Target: a GAF domain-containing protein from Arthrobacter.

Target sequence: MAQQLPLDELSTIIARIQGLLLTEEKVTTAVQLLARAAKESVPGTIGAGVSLLDARGRRTSSGYTDGIVEKADAAQYEYGEGPCLTAWASEKPVLVQDVHTDPRWTGWRNAVRDLPVRAVVSAPLIAGKEALGALKLYAATPATYDDSSARLLQLFAGPAATLLSHVQASETPKG

Starting minibinder: SETENLFATIALYIVLLFAKLKETKDKDKQKEIKKDMREAMRFFKMLADRLDDDFSNDVYKTLKPIHDRIMKKYQ

This is the structural model for those sequences.
Amino acid sequence: MAQQLPLDELSTIIARIQGLLLTEEKVTTAVQLLARAAKESVPGTIGAGVSLLDARGRRTSSGYTDGIVEKADAAQYEYGEGPCLTAWASEKPVLVQDVHTDPRWTGWRNAVRDLPVRAVVSAPLIAGKEALGALKLYAATPATYDDSSARLLQLFAGPAATLLSHVQASETPKG
Amino acid sequence: SETENLFATIALYIVLLFAKLKETKDKDKQKEIKKDMREAMRFFKMLADRLDDDFSNDVYKTLKPIHDRIMKKYQ
């Protein structure tokens, strides 16, 4: 028998979520906030990132928690390949158990070979029918992420995409 | 479902609060964030119990220890 949810207290939580959104009225600030939040979501994560992409897969805005993560992520766009671009294009999460052994993206792998990043999980940011970009986590230990981590990141990616879509709309005047 | 969407939204809210607490130095503001975290975790538990599946319970079991560790660190 399901318990009735306390609607007054739920309305308060929703108002607090909206208050955080009002503080983050620019896309550049929102991607950074969401990256910091995502870093807290899966144990073993050393850094996180959020990237918004145009129709050609070029970054229009990004937020990163750490310089190492920023370097690893930036290499994807230089080579036009990688786990986050793959997640965005396929609209499915991508799991990399070990960067050193995964054969999918040779250019990206070589570019990040000397960085202390060994595991990656990325989820597409989908609002409605539009893939806005990707949310990603990086870890220094192989096999830090598994299918459960990918499902968890996908859980956060949904409401994060909705938030980012609303912030984007508020920055772009409509006639 | 509406319950699943709310579960995801509250989960995101919780990790946003974790990040915000870590960035806040004002002790009075820290106390307010911690109050919000406790309330959000209580609702999150209620939602997990309502969904009553392995995934939702595993998410709660992942976030609860993180919440408790952060609360202890910023007491």
């Amino acid at each position: 028998m399901a318990q009735q949810l306390p609607l007054d207290e739920l309305s308060t939580i929703i108002a607090r979520i909206q208050g955080l959104l009002l503080t983050e009225e620019k896309v550049t600030t929102a991607v950074q906030l969401l990256a910091r939040a995502a870093k807290e979501s899966v144990p073993g994560t050393i850094g996180a990132g959020v990237s918004l992409l145009d129709a050609r897969g070029r970054r229009t805005s990004s937020g990163y928690t750490d310089g190492i993560v920023e370097k690893a992520d930036a290499a994807q766009y230089e080579y036009g390949e990688g786990p986050c671009l793959t997640a965005w294009a396929s609209e499915k999460p991508v799991l990399v158990q070990d960067v050193h052994t995964d054969p999918r993206w040779t250019g990206w792998r070589n570019a990040v070979r000397d960085l202390p990043v060994r595991a990656v999980v990325s989820a597409p940011l989908i609002a409605g029918k539009e893939a806005l970009g990707a949310l990603k986590l990086y870890a220094a230990t192989p096999a830090t992420y598994d299918d459960s981590s990918a499902r968890l990141l996908q859980l956060f990616a949904g409401p994060a995409a909705t938030l980012l879509s609303h912030v984007q709309a508020s920055e772009t005047p409509k006639g | 479902s509406e319950t699943e969407n709310l579960f995801a939204t509250i989960a995101l809210y919780i990790v946003l609060l974790f990040a915000k607490l870590k960035e806040t130095k004002d002790k009075d503001k820290q106390k307010e964030i911690k109050k919000d975290m406790r309330e959000a975790m209580r609702f999150f538990k209620m939602l997990a119990d309502r969904l009553d599946d392995d995934f939702s319970n595993d998410v709660y079991k992942t976030l609860k220890p993180i919440h408790d560790r952060i609360m202890k660190k910023y007491q």

All structures and effects on binding here are computed, not measured, and reflect how a structure prediction model judges the interface.

Q: What happens on changing Leu12 to Ala in the binder's first helix?

A: The predicted effect is strongly negative, so the starting design remains the current lead. Leu12 nestles among the target's Leu34, Phe156, Pro159 and Ala160, whereas the Ala variant cannot be placed reliably on the target. A methyl group is probably too small to fill this hydrophobic pocket.

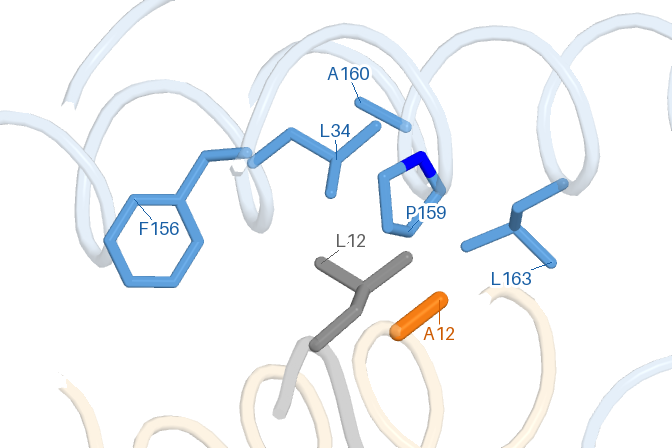
Binder Leu12 to Ala, with the old side chain in gray, the new one in orange, and target Leu34, Phe156, Pro159, Ala160 and Leu163 in blue. Only one of the repeated predictions is pictured each time, with dashes for its possible hydrogen bonds; the text goes by what most predictions agree on, which may be fewer bonds.

Q: What about Phe7 to Leu together with Lys22 to Tyr, both in that helix?

A: Predicted binding is about the same, and neither change is kept. Leu7 touches target Leu155, as Phe did. Tyr22 trades a salt bridge to target Glu40 for packing against that residue and Arg36, which may be an even exchange.

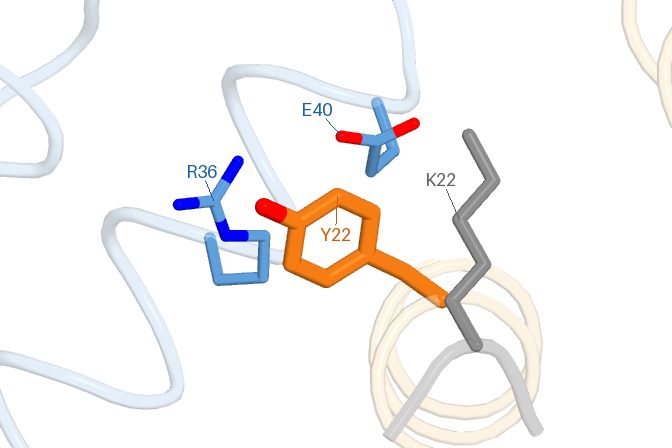
Lys22 to Tyr, beside target Arg36 and Glu40.

Q: How does the binder fare with Ala8 to Met in the first helix?

A: This is expected to hurt badly, and it is dropped. Ala8 lies against target Leu155 and Pro159, and with Met no dependable bound arrangement emerges. The helix probably sits too close to the target here to admit a long side chain.

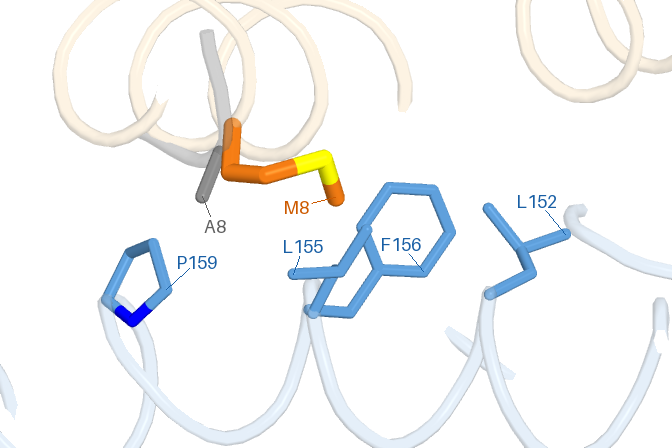
Ala8 to Met, with target Leu152, Leu155, Phe156 and Pro159.

Q: And Phe7 to Ile, one residue earlier?

A: The variant is set aside with a large negative predicted effect. Phe7 rests on target Leu155, but Ile makes no lasting contact. Since Leu kept that contact in the earlier pair, shape may matter more than aromaticity: Ile branches next to the backbone and may reach the target less easily.

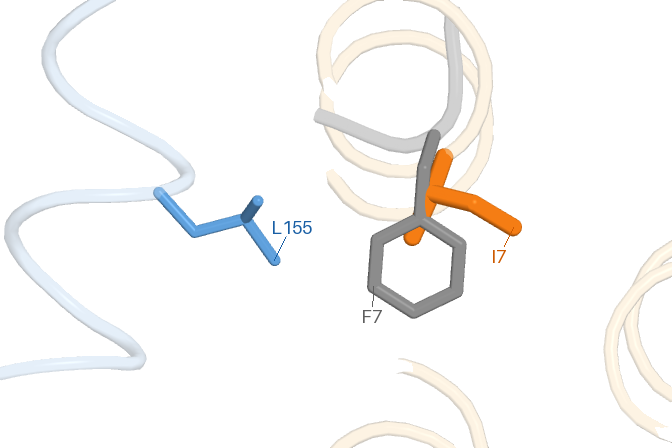
Phe7 to Ile, near target Leu155.

Q: What does Thr62 to Leu do in the binder's third helix?

A: It is expected to hurt considerably, so the current lead stands. Thr62 sits against target Pro43, while Leu meets target Leu152 instead, and binder Glu23 stops packing against target Arg36. A purely hydrophobic side chain may be a poor match for this loop edge.

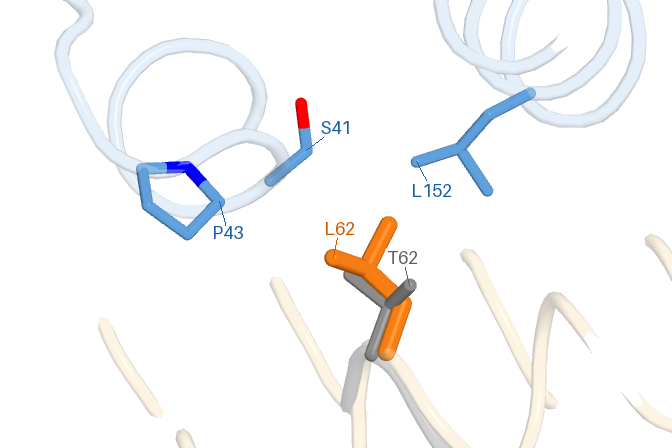
Thr62 to Leu, with target Ser41, Pro43 and Leu152.

Q: What comes of pairing Val15 to Pro in the first helix with Phe43 to Lys in the second?

A: The predicted effect is neutral, and the pair is not carried forward. Although proline often disrupts helices, it retains Val's contacts with target Ala37, Ser41 and Phe156. Lys43 gives up Phe's packing against target Pro6 and Ile13 but forms a salt bridge with Glu9, perhaps in compensation.

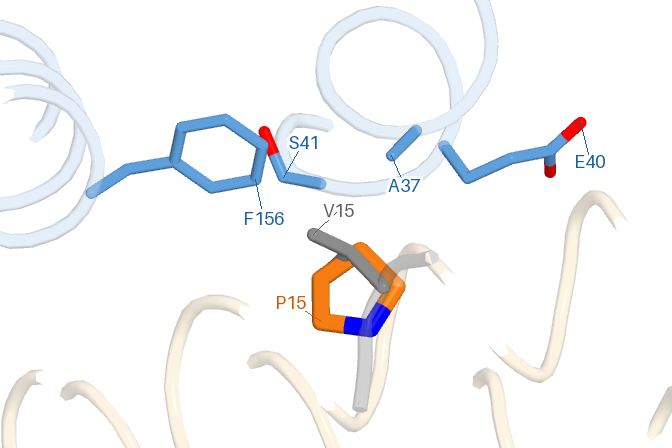
Val15 to Pro, with target Ala37, Glu40, Ser41 and Phe156.

Q: How about Glu39 to Asp in the second helix, plus Leu63 to Lys in the third?

A: Together they are expected to hurt greatly, and both are discarded. The shorter Asp39 loses the salt bridge to target Arg16 and only grazes Ile13. Lys63 hydrogen-bonds to the backbone of target Ser41, which Leu merely brushed, while binder Val15 loses its contact there. This variant alone cannot apportion the blame.

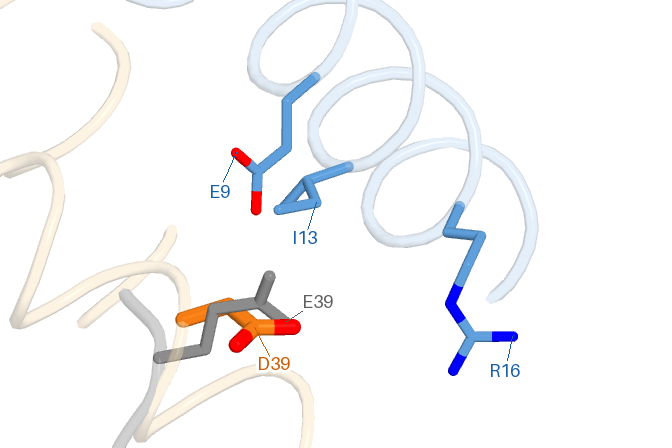
Glu39 to Asp, with target Glu9, Ile13 and Arg16.

Q: What does Leu63 to Lys do by itself?

A: Its predicted effect is strongly negative, so Leu stays, and this change could account for the previous result. Lys only skims target Glu40 and Ser41, and binder Val15, Leu16 and Phe18 lose contact with target Ser41, Leu20 and Glu40, respectively. Leu63 may support the first helix in a way a charged residue cannot.

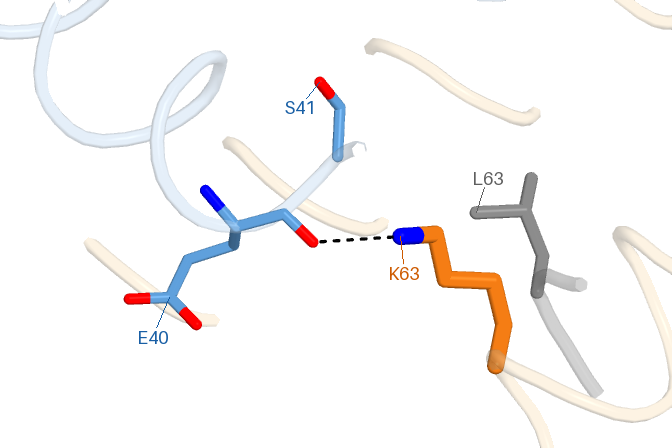
Leu63 to Lys, near target Glu40 and Ser41.

Q: Farther along the third helix, what follows from Ile70 to Val?

A: Little difference in binding is predicted, and the current lead is unchanged. Neither side chain consistently reaches the target, which may explain why losing a methyl group matters so little.

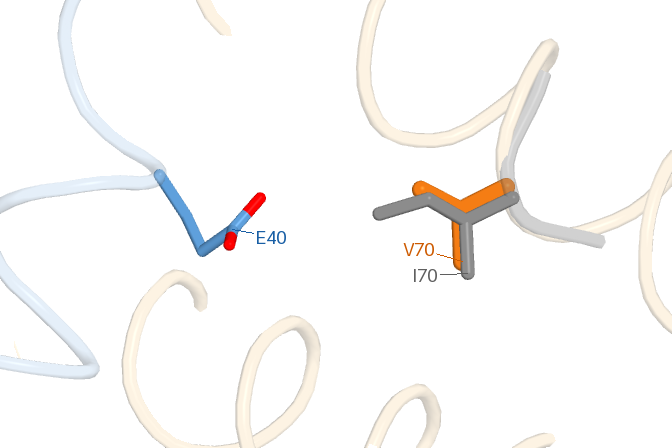
Ile70 to Val, shown with target Glu40.

Q: What if Ala8 to Ser in the first helix accompanies Thr62 to His in the third?

A: The pair is expected to help, and this variant becomes the current lead. Ser8 preserves the contacts with target Leu155 and Pro159, probably because it is small, unlike Met. Where Thr62 lay against target Pro43, His hydrogen-bonds to the backbone of target Ser41 and touches Leu152. Leu62 also reached Leu152, so the polar bond may be what sets His apart.

Binder Ile66 now meets target Pro43, and binder Phe43 adds target Leu5 and Leu10. Neither change is tested alone, so the credit belongs to the pair.

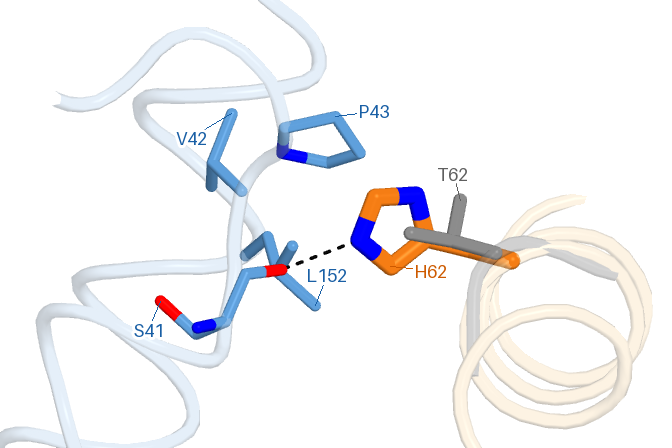
Thr62 to His, with target Ser41, Val42, Pro43 and Leu152.

Q: On this new lead, what is the effect of Leu12 to Val in the first helix?

A: The prediction is sharply negative, and Leu is retained. As with Ala, the fit against target Leu34, Phe156, Pro159 and Ala160 gives way to an uncertain placement of the binder. The pocket seems to need Leu's reach as well as its hydrophobicity.

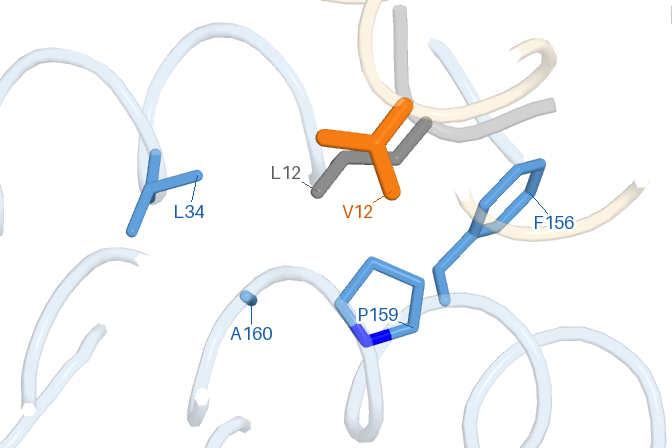
Leu12 to Val, with target Leu34, Phe156, Pro159 and Ala160.

Q: How does Asp36 to Phe in the second helix turn out?

A: The predicted effect is positive, making this the current lead, with Ser8 and His62 still in place. Asp36 formed a salt bridge with target Arg16, whereas Phe spreads across target Ile13, Arg16, Ile17 and Leu20. Covering this largely hydrophobic patch is plausibly worth more than the charge pair.

The first helix adjusts too. Binder Glu2, Thr3 and Thr9 pick up target Leu7, Leu5 and Ile14, respectively, while binder Tyr13 leaves target Arg16 and Leu20.

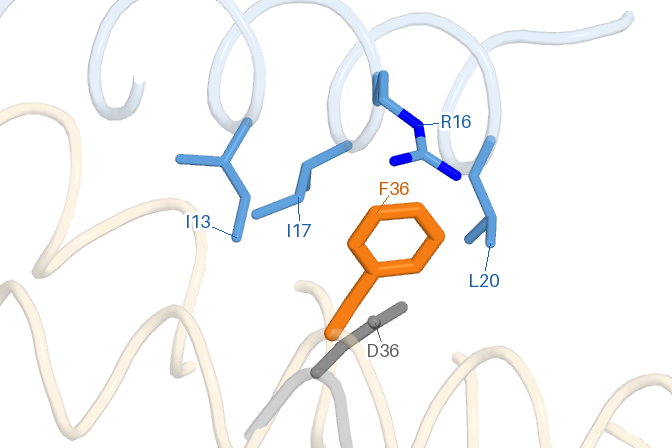
Asp36 to Phe, with target Ile13, Arg16, Ile17 and Leu20.

Q: What about Thr9 to Leu in the first helix with Lys29 to Leu in the second?

A: These are expected to hurt substantially and are not adopted. Leu9 keeps Thr's contact with target Ile14, and Leu29 brushes target Leu20, where Lys had no stable partner. Meanwhile, binder Leu12 loses target Leu34 and binder Ile33 loses target Leu20. Existing packing may be disturbed, though either change could be responsible.

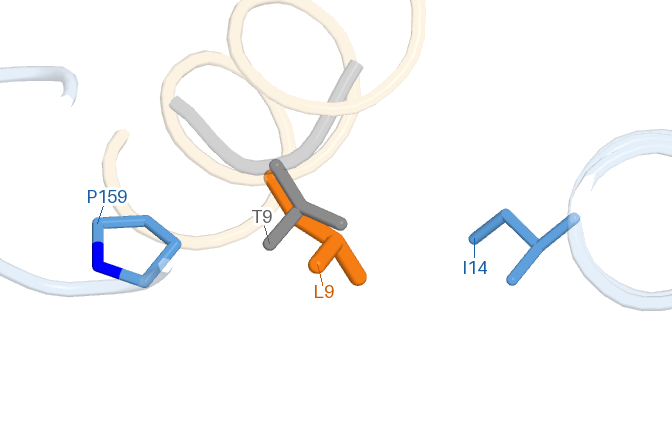
Thr9 to Leu, with target Ile14 and Pro159.

Q: What results from Tyr13 to Phe and Leu16 to Met, both in the first helix?

A: Predicted binding hardly moves, so the current lead holds. Phe13 loses Tyr's hydrogen bond to target Gln18 but still packs against Ile14, Ile17 and Gln18, and adds Leu21. Met16 keeps target Leu21, Leu33, Leu34 and Ala37 and extends to Leu163. The added packing may offset the missing bond.

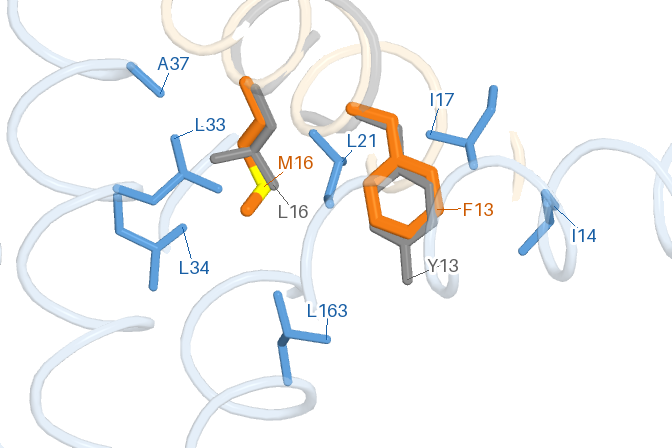
Leu16 to Met and Tyr13 to Phe, with target Ile14, Ile17, Leu21, Leu33, Leu34, Ala37 and Leu163.

Q: In the same helix, how does Ala11 to Asp fare?

A: A large negative effect is predicted, and Ala stays. Ala11 tucks against target Phe156, while Asp loses that contact and scarcely reaches Leu155. Placing a carboxylate against these hydrophobic residues probably costs it water without offering a partner for its charge.

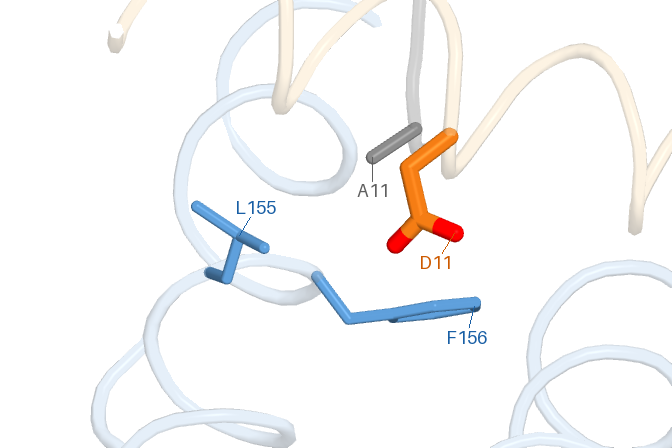
Ala11 to Asp, beside target Leu155 and Phe156.

Q: What happens with Lys20 to Leu in the first helix and Ile66 to Glu in the third?

A: They are expected neither to help nor to hurt much, and are left out. Binder position 20 switches from the target's Leu21 to the target's Leu20, which binder Glu32 and Ile33 stop touching. Position 66 loses only a faint contact with target Glu40. Packing seems mostly to be redistributed.

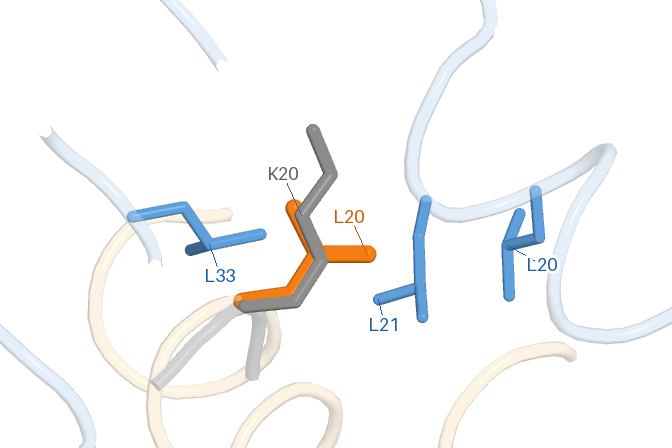
Binder Lys20 to Leu, with target Leu20, Leu21 and Leu33.

Q: And Ala19 to Glu in the first helix?

A: The prediction is essentially level, so Ala remains. Glu19 keeps the packing against target Arg36 and Ala37 and adds a salt bridge to Arg36. However, binder Lys22 loses its bridge to target Glu40, which may cancel the gain.

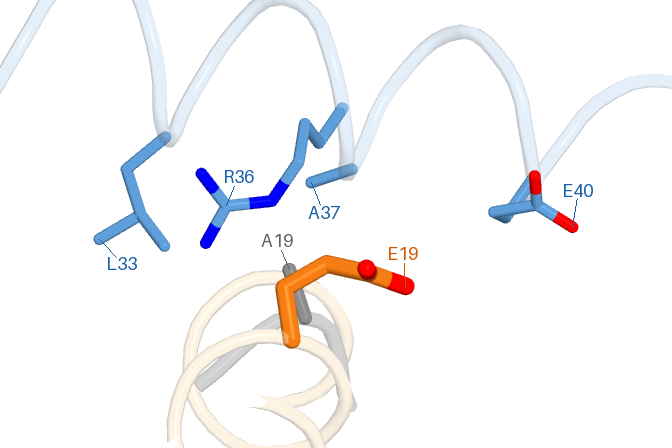
Ala19 to Glu, with target Leu33, Arg36, Ala37 and Glu40.

Q: What is the effect of Glu23 to Asp in the first helix with Phe43 to Leu in the second?

A: No appreciable effect is predicted, and neither change is taken up. Asp23 maintains the salt bridge with target Arg36. Leu43 lets go of target Pro6 but still covers Glu9, Leu10 and Ile13, so the smaller side chains appear to do much the same work.

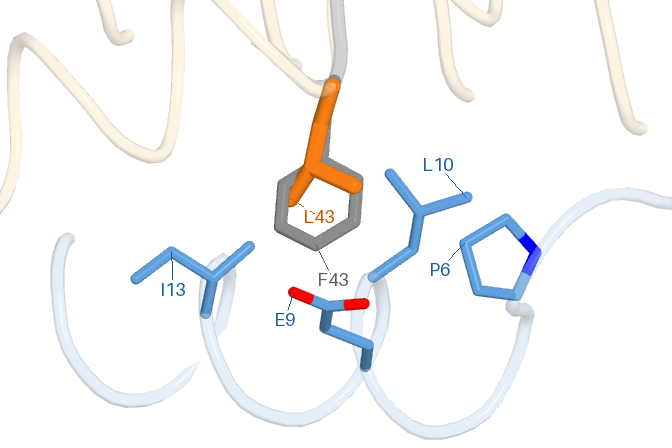
Phe43 to Leu, with target Pro6, Glu9, Leu10 and Ile13.

Q: Which design is best overall?

A: It is the one carrying Ala8 to Ser, Asp36 to Phe and Thr62 to His. Its predicted binding is far better than the starting design's, and its interface is modelled with confidence.

Final sequence: SETENLFSTIALYIVLLFAKLKETKDKDKQKEIKKFMREAMRFFKMLADRLDDDFSNDVYKHLKPIHDRIMKKYQ

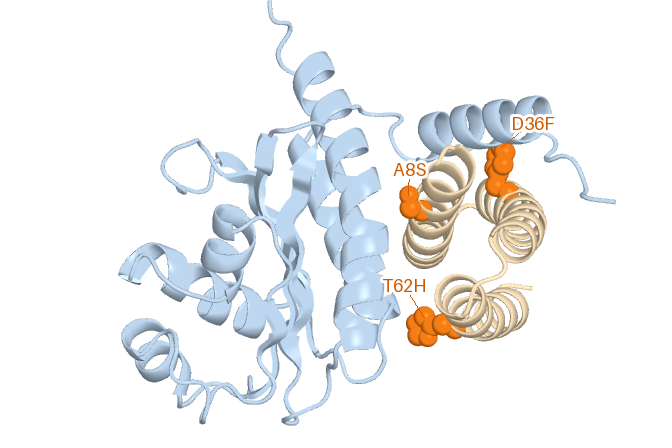
The whole final complex, with the target in pale blue, the binder in pale orange and the side chains that differ from the start as orange spheres.

Q: What does this target want from a binder?

A: The predictions favor a closely fitted, largely hydrophobic first helix. Binder Leu12 fills the pocket formed by target Leu34, Phe156, Pro159 and Ala160, supported by small, uncharged residues at binder positions 8 and 11 and by Phe, or possibly Leu, at 7. An aromatic residue at 13 and Leu or Met at 16 extend that surface.

On the other helices, they favor Phe36 over the patch around target Ile13, Ile17 and Leu20, along with Leu63. In combination with Ser8, they also favor His62 bonded to the backbone of target Ser41. Binder positions 19, 22, 23 and 43 appear more tolerant, and the variants adding salt bridges there bring no net predicted gain.

The predictions argue against shortening Leu12, and against Ile at 7, a long side chain at 8, Asp at 11, Leu at 62, Lys at 63, or Leu at both 9 and 29.